A loop tryptophan was the most distinctive residue of the site on putative amoebiasin-1 from Entamoeba invadens, the target of the 117-residue nanobody described here. None of these binders was made or assayed; all structures and binding effects were computed.

Target sequence: MSLTEKNNGQTIQMTFGQKQKITLNGNPTTGYSWMVIESTGVTADIDYVQDPCEPGMCGVPGTYTITLTATQRGEGQIVLAYKRAWETKAPASKFSLKLSIL

Starting nanobody: QVQLQESGGGLVQAGGSLRLSCAASGSISHIDYRGWYRQAPGKQRELVAVIGRYGTFYADSVKGRFTISRDNAKNTVYLQMDSLRPEDTAVYYCNALSPRYIYKEYWGQGTQVTVSS

This is the structural model for those sequences.
């Protein structure tokens, strides 16, 4: 089951070695992307799939899938930011989870 | 690790053109963005251009005159600089950003561009 923006800030249970998907919207043609700014007890793999579009109309929003893998038992954390990676200003959005890894 | 090497800098007359190259080597599969920055004497380093998978982005001061491009087979990013002005004089640095895992930045050593009037 994939988590979404609705789960922002929640505490989630995982078991060691479990994978957990997070689905967030974004549009990388604007230069913005979801990126990891903190991870503890998990690793993250970020992938982007553009929504189906007409040829020549592929500047539309799409879906980021972040796959967490629990690598350390105990308390963990993931913090994601939606920003342009080359800018230093505050991100447009954040998404975070607290993790309890058994 | 990622190593970046700039080349193509030099002296050019105003109105002229120059092409910079930035070759990347090492563990580059995690690099999402490549870019060019410049630093003139006594000034802060400023963004010139960035290229990512889904687009390119330019500083206002260079739009229409500079073009960033890449050749993935050579792991090389280019900055084509046309209609050069004396105020474009600076050390040009290429960089590479890996934001997805643990955020990392990689920088080249810089190449001097001097535009004479």

Residues were numbered sequentially along each chain, not by an antibody scheme. Initially, that tryptophan, target Trp86, lay against binder Tyr33 (CDR1), Val50 and Phe57 (CDR2), and Leu97 (CDR3). Each candidate was compared with the parent sequence, the best design up to that point. All mutations were in the binder.

## Candidate 1

For the p.Tyr54Arg variant in CDR2, predicted affinity stayed about level. The tyrosine had rested on target Pro28, Thr29 and Tyr48; arginine instead formed a salt bridge with target Asp51, and the pose shifted. New contacts with target Val49 and Gln50 may have offset the losses. The parent was retained.

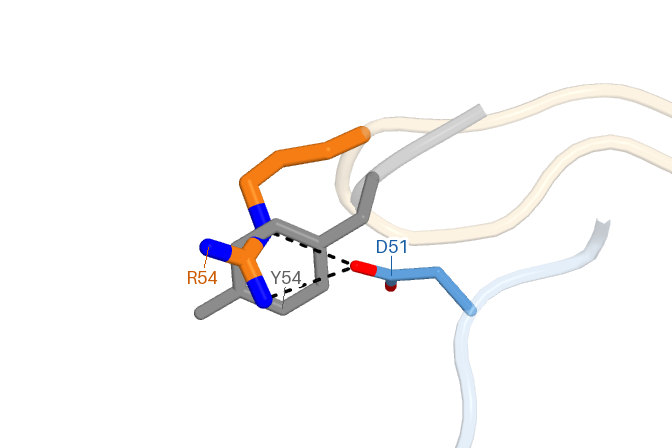
p.Tyr54Arg near target Asp51, with the old binder overlaid on the new pose, the old side chain gray, the new one orange and target residues blue. Only one of the repeated predictions is pictured each time, with dashes for its possible hydrogen bonds; the discussion ignores those that don't recur across predictions.

## Candidate 2

Following p.Pro99Ile in CDR3, predicted affinity increased greatly. Proline had touched target Met35 and Ala85, and isoleucine kept only Met35. However, binder Arg100 gained a backbone-to-backbone hydrogen bond with target Ile46, Tyr101 reached target Asp45, and framework Leu47 met target Trp86. Removing the proline constraint plausibly let CDR3 settle along the target strand. This became the parent sequence.

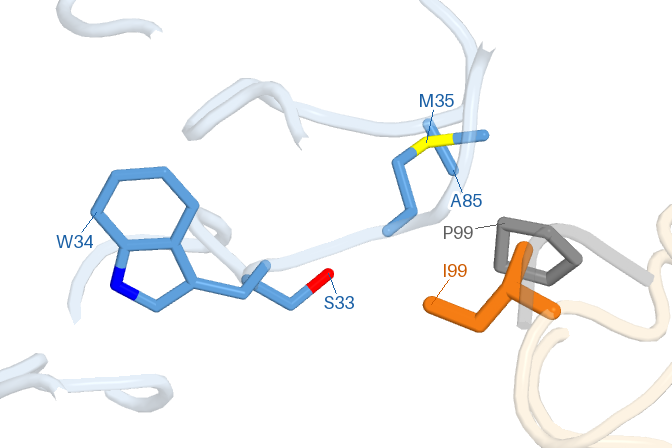
p.Pro99Ile with target Ser33, Trp34, Met35 and Ala85.

## Candidate 3

In CDR3, p.Arg100Lys was predicted to enhance affinity. Lysine preserved the hydrogen bonds to the target Ile46 backbone and added salt bridges with target Asp45 and Asp47. Both side chains are positive, so the shorter lysine probably placed its charge better between the carboxylates. It joined Ile99 in the parent sequence.

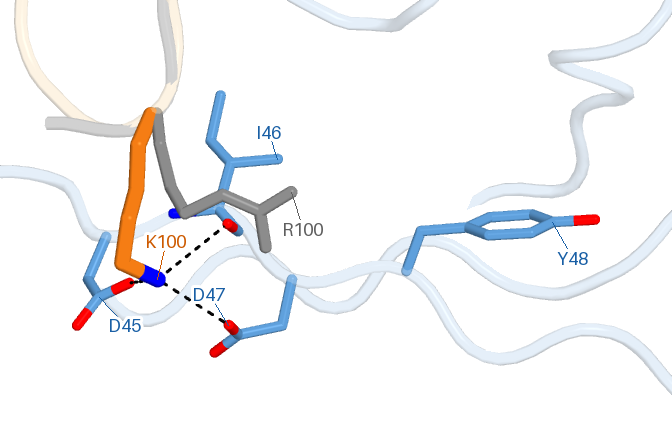
p.Arg100Lys with target Asp45, Ile46, Asp47 and Tyr48.

## Candidate 4

When p.Tyr33Pro and p.Lys100Leu were introduced together, predicted binding was greatly weakened. No reliable pose emerged. The pair removed both the ring against target Ala85 and Trp86 and the charge facing the target aspartates, so their effects could not be separated.

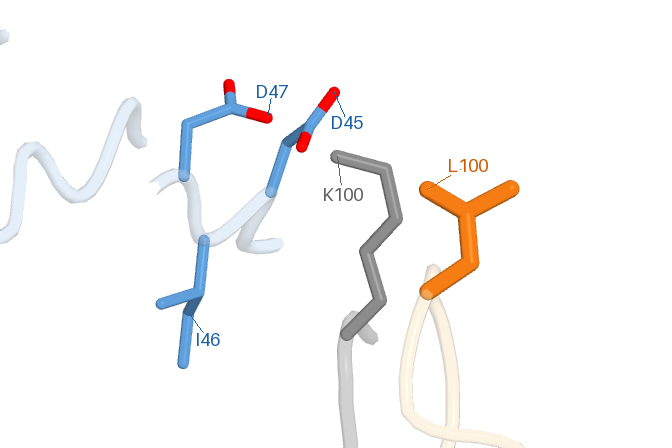
p.Lys100Leu, overlaid on the earlier pose, with target Asp45, Ile46 and Asp47.

## Candidate 5

The p.Tyr33Phe variant showed essentially unchanged predicted binding. Phenylalanine covered target Ala85 and Trp86 as tyrosine had, suggesting that the hydroxyl was dispensable. The parent kept tyrosine.

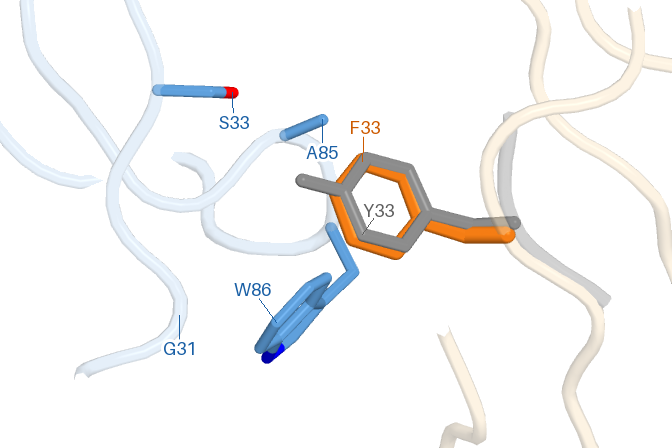
p.Tyr33Phe with target Gly31, Ser33, Ala85 and Trp86.

## Candidate 6

For the variant combining p.Tyr33Ile with p.Tyr101Asp in CDR3, predicted affinity fell sharply. Ile33 lost target Trp86 and only grazed Ala85. Asp101 gave up the tyrosine's contact with target Asp45, scarcely reaching Val36, and brought negative charge toward an acidic strand. Either mutation could have been responsible.

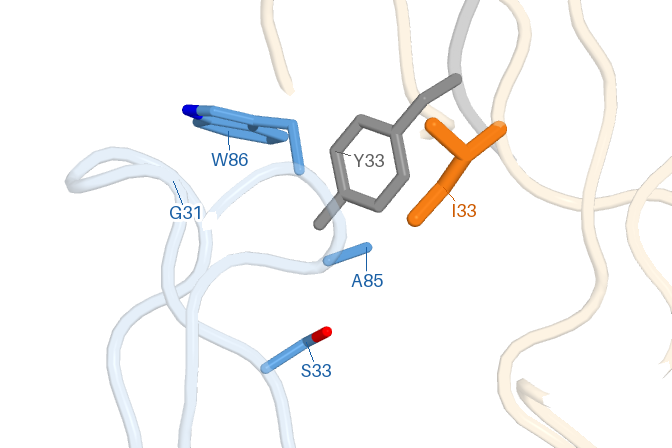
p.Tyr33Ile with target Gly31, Ser33, Ala85 and Trp86.

## Candidate 7

Following p.Phe57His, computed affinity decreased. Phenylalanine had spanned target Thr30, Gly31 and Trp86, whereas histidine touched only Trp86. The smaller, more polar ring apparently covered this surface less well.

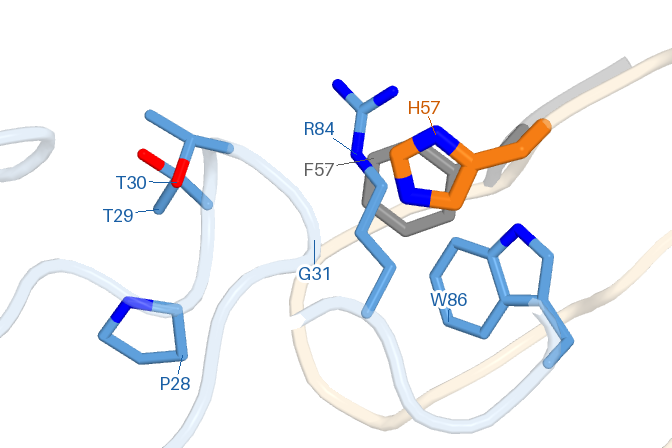
p.Phe57His with target Pro28, Thr29, Thr30, Gly31, Arg84 and Trp86.

## Candidate 8

The p.Tyr54Glu mutation was predicted to reduce affinity. Glutamate lost target Thr29 and Tyr48 and merely brushed Pro28, probably a poor exchange for an aromatic face. New CDR3 contacts with target Val36 and Ala85 did not compensate.

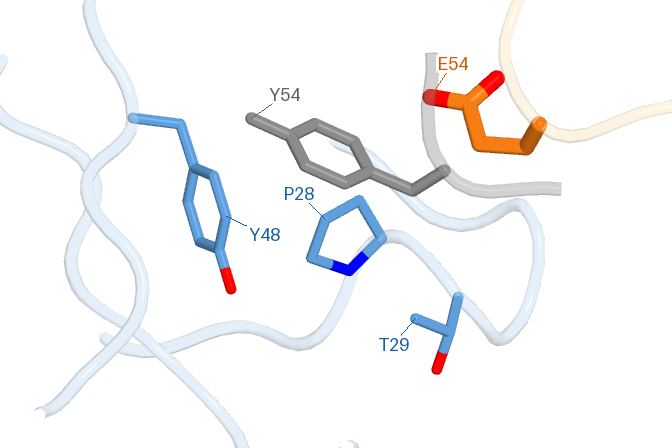
p.Tyr54Glu with target Pro28, Thr29 and Tyr48.

## Candidate 9

When p.Lys100Phe was introduced, modelled binding was greatly weakened. The ring settled against target Ser33, Ile46 and Tyr64 and the backbone pairing with Ile46 survived, but the salt bridges disappeared. Binder Tyr33 also lost target Ala85, and Leu97 lost target Trp86. Nonpolar bulk seemed a poor substitute for charge here.

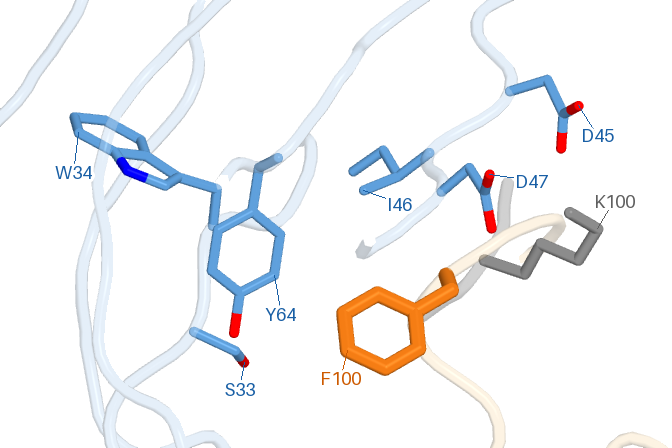
p.Lys100Phe with target Ser33, Trp34, Asp45, Ile46, Asp47 and Tyr64.

## Candidate 10

The p.Tyr101Asn variant showed poorer predicted binding. Asparagine exchanged packing against target Asp45 for a hydrogen bond to the target Ala44 backbone, and neighboring binder Lys100 lost its salt bridges. The tyrosine may therefore have helped position the lysine.

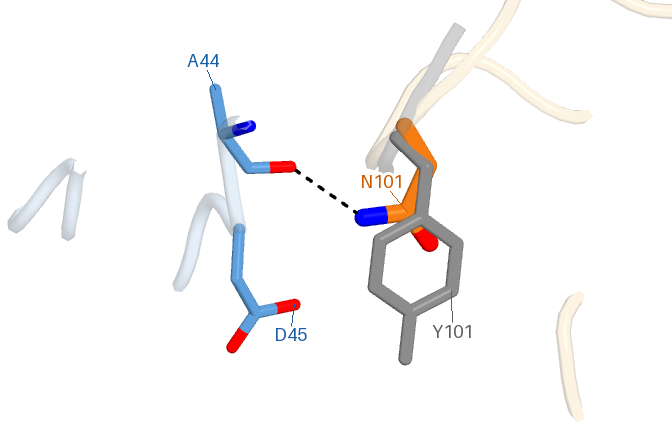
p.Tyr101Asn with target Ala44 and Asp45.

## Candidate 11

For the variant carrying p.Phe57Lys and p.Lys100Arg, predicted affinity fell. Lys57 gave up the ring's packing and placed positive charge near target Arg84. Arg100 bridged to target Asp45 but not Asp47. Arginine had already fared worse than lysine there, so the cost of Lys57 alone remained unknown.

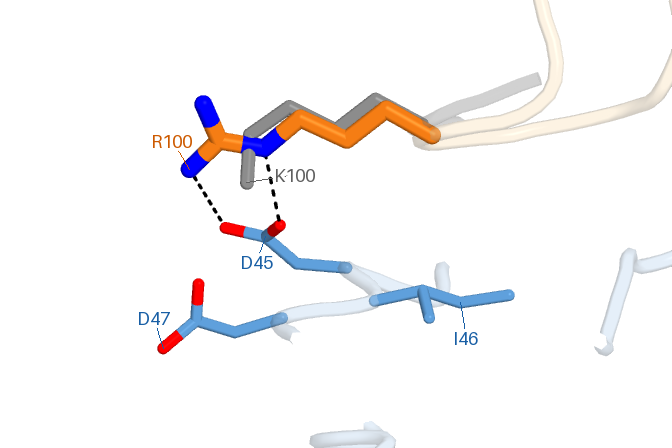
p.Lys100Arg with target Asp45, Ile46 and Asp47.

## Candidate 12

Following p.Phe57Asn, predicted affinity decreased. Like histidine, asparagine retained target Trp86 but lost Thr30 and Gly31, again suggesting a preference for a broad hydrophobic side chain.

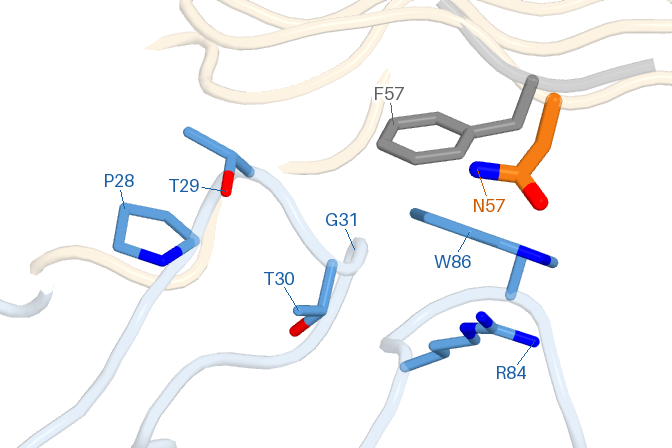
p.Phe57Asn with target Pro28, Thr29, Thr30, Gly31, Arg84 and Trp86.

## Candidate 13

The p.Tyr33Ser mutation was predicted to reduce affinity severely. The complex could no longer be modelled with confidence. Serine retained a hydroxyl without the ring, the converse of the tolerated phenylalanine, implying that aromatic packing on target Ala85 and Trp86 anchored the binder.

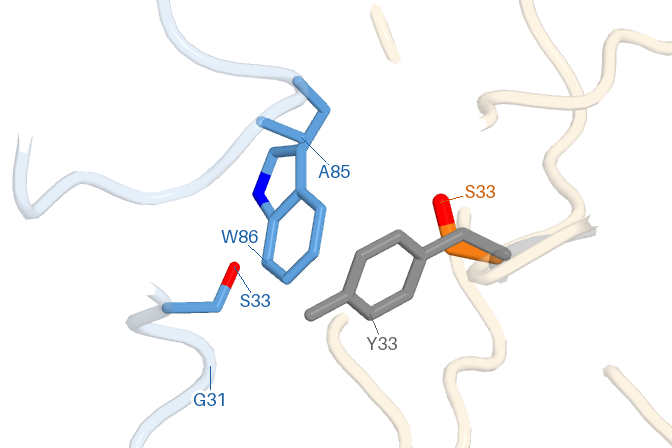
p.Tyr33Ser with target Gly31, Ser33, Ala85 and Trp86.

## Candidate 14

When p.Leu97Asp was introduced, predicted binding was weakened. Leucine had touched target Ala85 and Trp86; aspartate kept only Ala85, which binder Tyr33 lost. A carboxylate was probably costly in this nonpolar cluster, despite new contacts with target Ser33 and Val36.

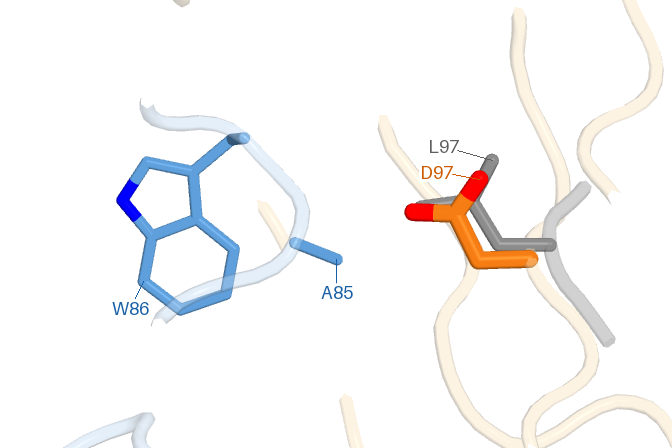
p.Leu97Asp with target Ala85 and Trp86.

## Candidate 15

The p.Tyr54Lys variant showed poorer computed binding. As with arginine, the pose shifted and the ring's contacts vanished, but lysine made a backbone hydrogen bond with target Asp51 rather than a salt bridge. Binder Phe57 also left target Thr30, Gly31 and Trp86. These differences may explain why only arginine held level.

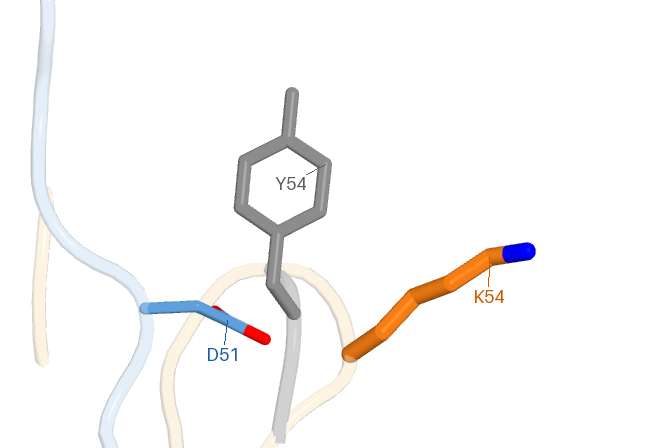
p.Tyr54Lys near target Asp51, with the old binder overlaid on the new pose.

## Candidate 16

For the variant combining p.Tyr33Pro and p.Phe57Ile, predicted affinity fell steeply. Both rings had flanked target Trp86, and without them no dependable pose was found. The serine result suggested that losing Tyr33 could suffice, but neither mutation was isolated.

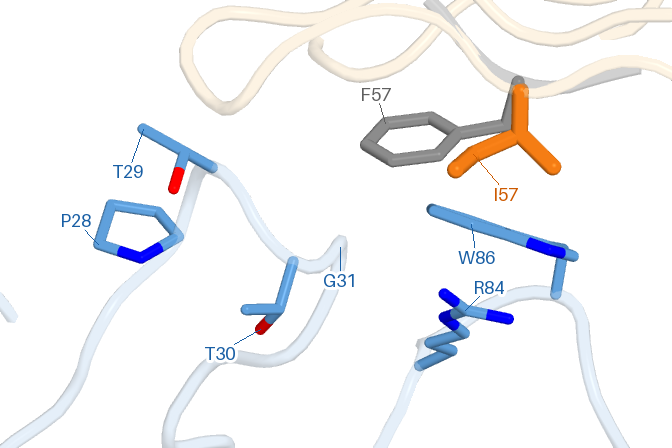
p.Phe57Ile, overlaid on the earlier pose, with target Pro28, Thr29, Thr30, Gly31, Arg84 and Trp86.

## Candidate 17

Following p.Tyr54Phe, predicted affinity was approximately maintained. Phenylalanine reproduced the contacts with target Pro28, Thr29 and Tyr48, so the hydroxyl appeared to contribute little. The parent was retained.

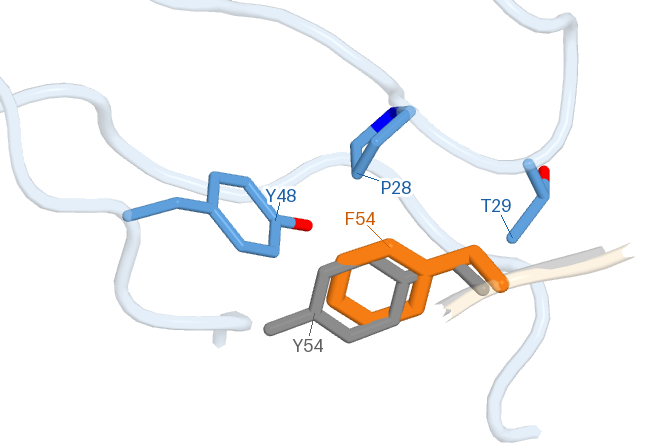
p.Tyr54Phe with target Pro28, Thr29 and Tyr48.

## Candidate 18

The p.Tyr101Leu mutation was predicted to reduce affinity. Leucine left target Asp45 and only skimmed Val36 and Ala44, while binder Lys100 lost its salt bridges and backbone pairing with target Ile46. Since both polar and aliphatic replacements disturbed the lysine, the tyrosine's shape probably mattered.

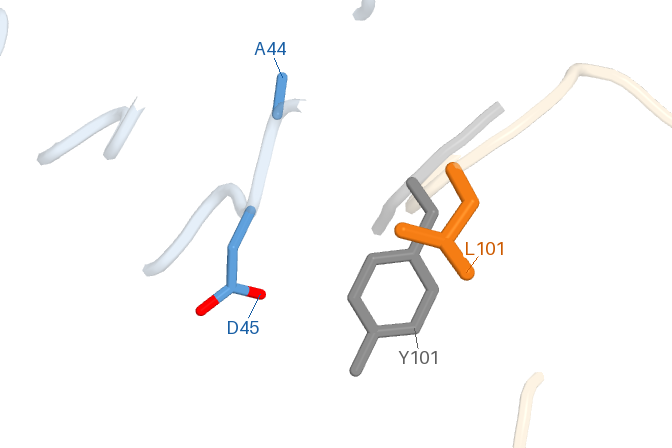
p.Tyr101Leu with target Ala44 and Asp45.

## Candidate 19

When p.Gly55Val in CDR2 and p.Leu97Ile in CDR3 were introduced together, predicted binding was improved. Glycine had made no stable contact, whereas valine reached target Gly31 and Trp86. Isoleucine preserved leucine's contacts with target Ala85 and Trp86. Binder Tyr33 regained a hydrogen bond to target Ser33, and Ile102 and Tyr103 engaged target Val36. Fuller enclosure of the tryptophan was a plausible explanation, although neither mutation was tested alone. Both were carried forward.

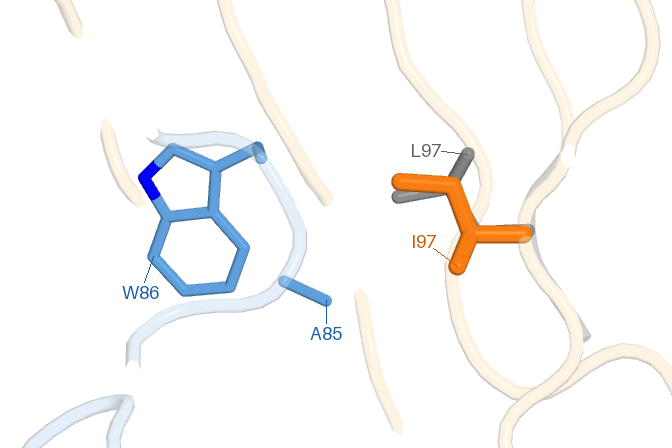
p.Leu97Ile with target Ala85 and Trp86.

## Final design and site preferences

Candidate 19 was the best design overall, carrying p.Gly55Val, p.Leu97Ile, p.Pro99Ile and p.Arg100Lys. It was predicted to bind far better than the starting nanobody, with a confidently modelled interface.

Final sequence: QVQLQESGGGLVQAGGSLRLSCAASGSISHIDYRGWYRQAPGKQRELVAVIGRYVTFYADSVKGRFTISRDNAKNTVYLQMDSLRPEDTAVYYCNAISIKYIYKEYWGQGTQVTVSS

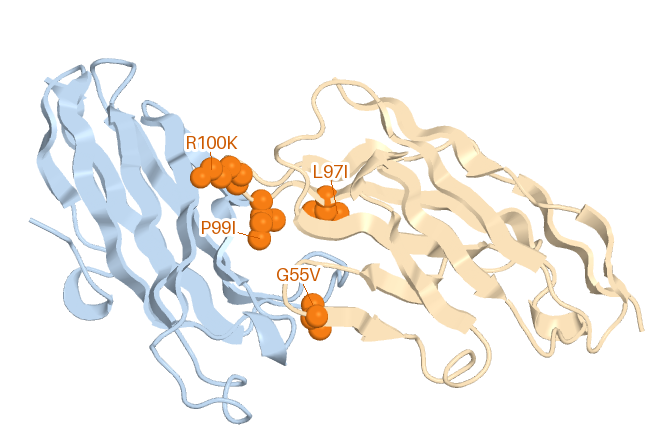
The final complex, with the target pale blue, the binder pale orange and side chains differing from the start shown as orange spheres.

The predictions favored a hydrophobic enclosure around target Ala85 and Trp86: an aromatic ring at binder position 33, phenylalanine at 57 and an aliphatic residue at 97, with Leu47, Val50 and Val55 completing the final cluster. At binder position 54, tyrosine or phenylalanine suited target Pro28, Thr29 and Tyr48; arginine matched them only with a shifted pose.

Along the target strands, the predictions favored binder Ile99 over proline beside target Met35, and Lys100 bridging target Asp45 and Asp47 while pairing with the Ile46 backbone, apparently supported by binder Tyr101. They disfavored losing the ring at binder position 33, polar residues at 57, aspartate at 97, glutamate or lysine at 54, phenylalanine at 100, and smaller side chains at 101.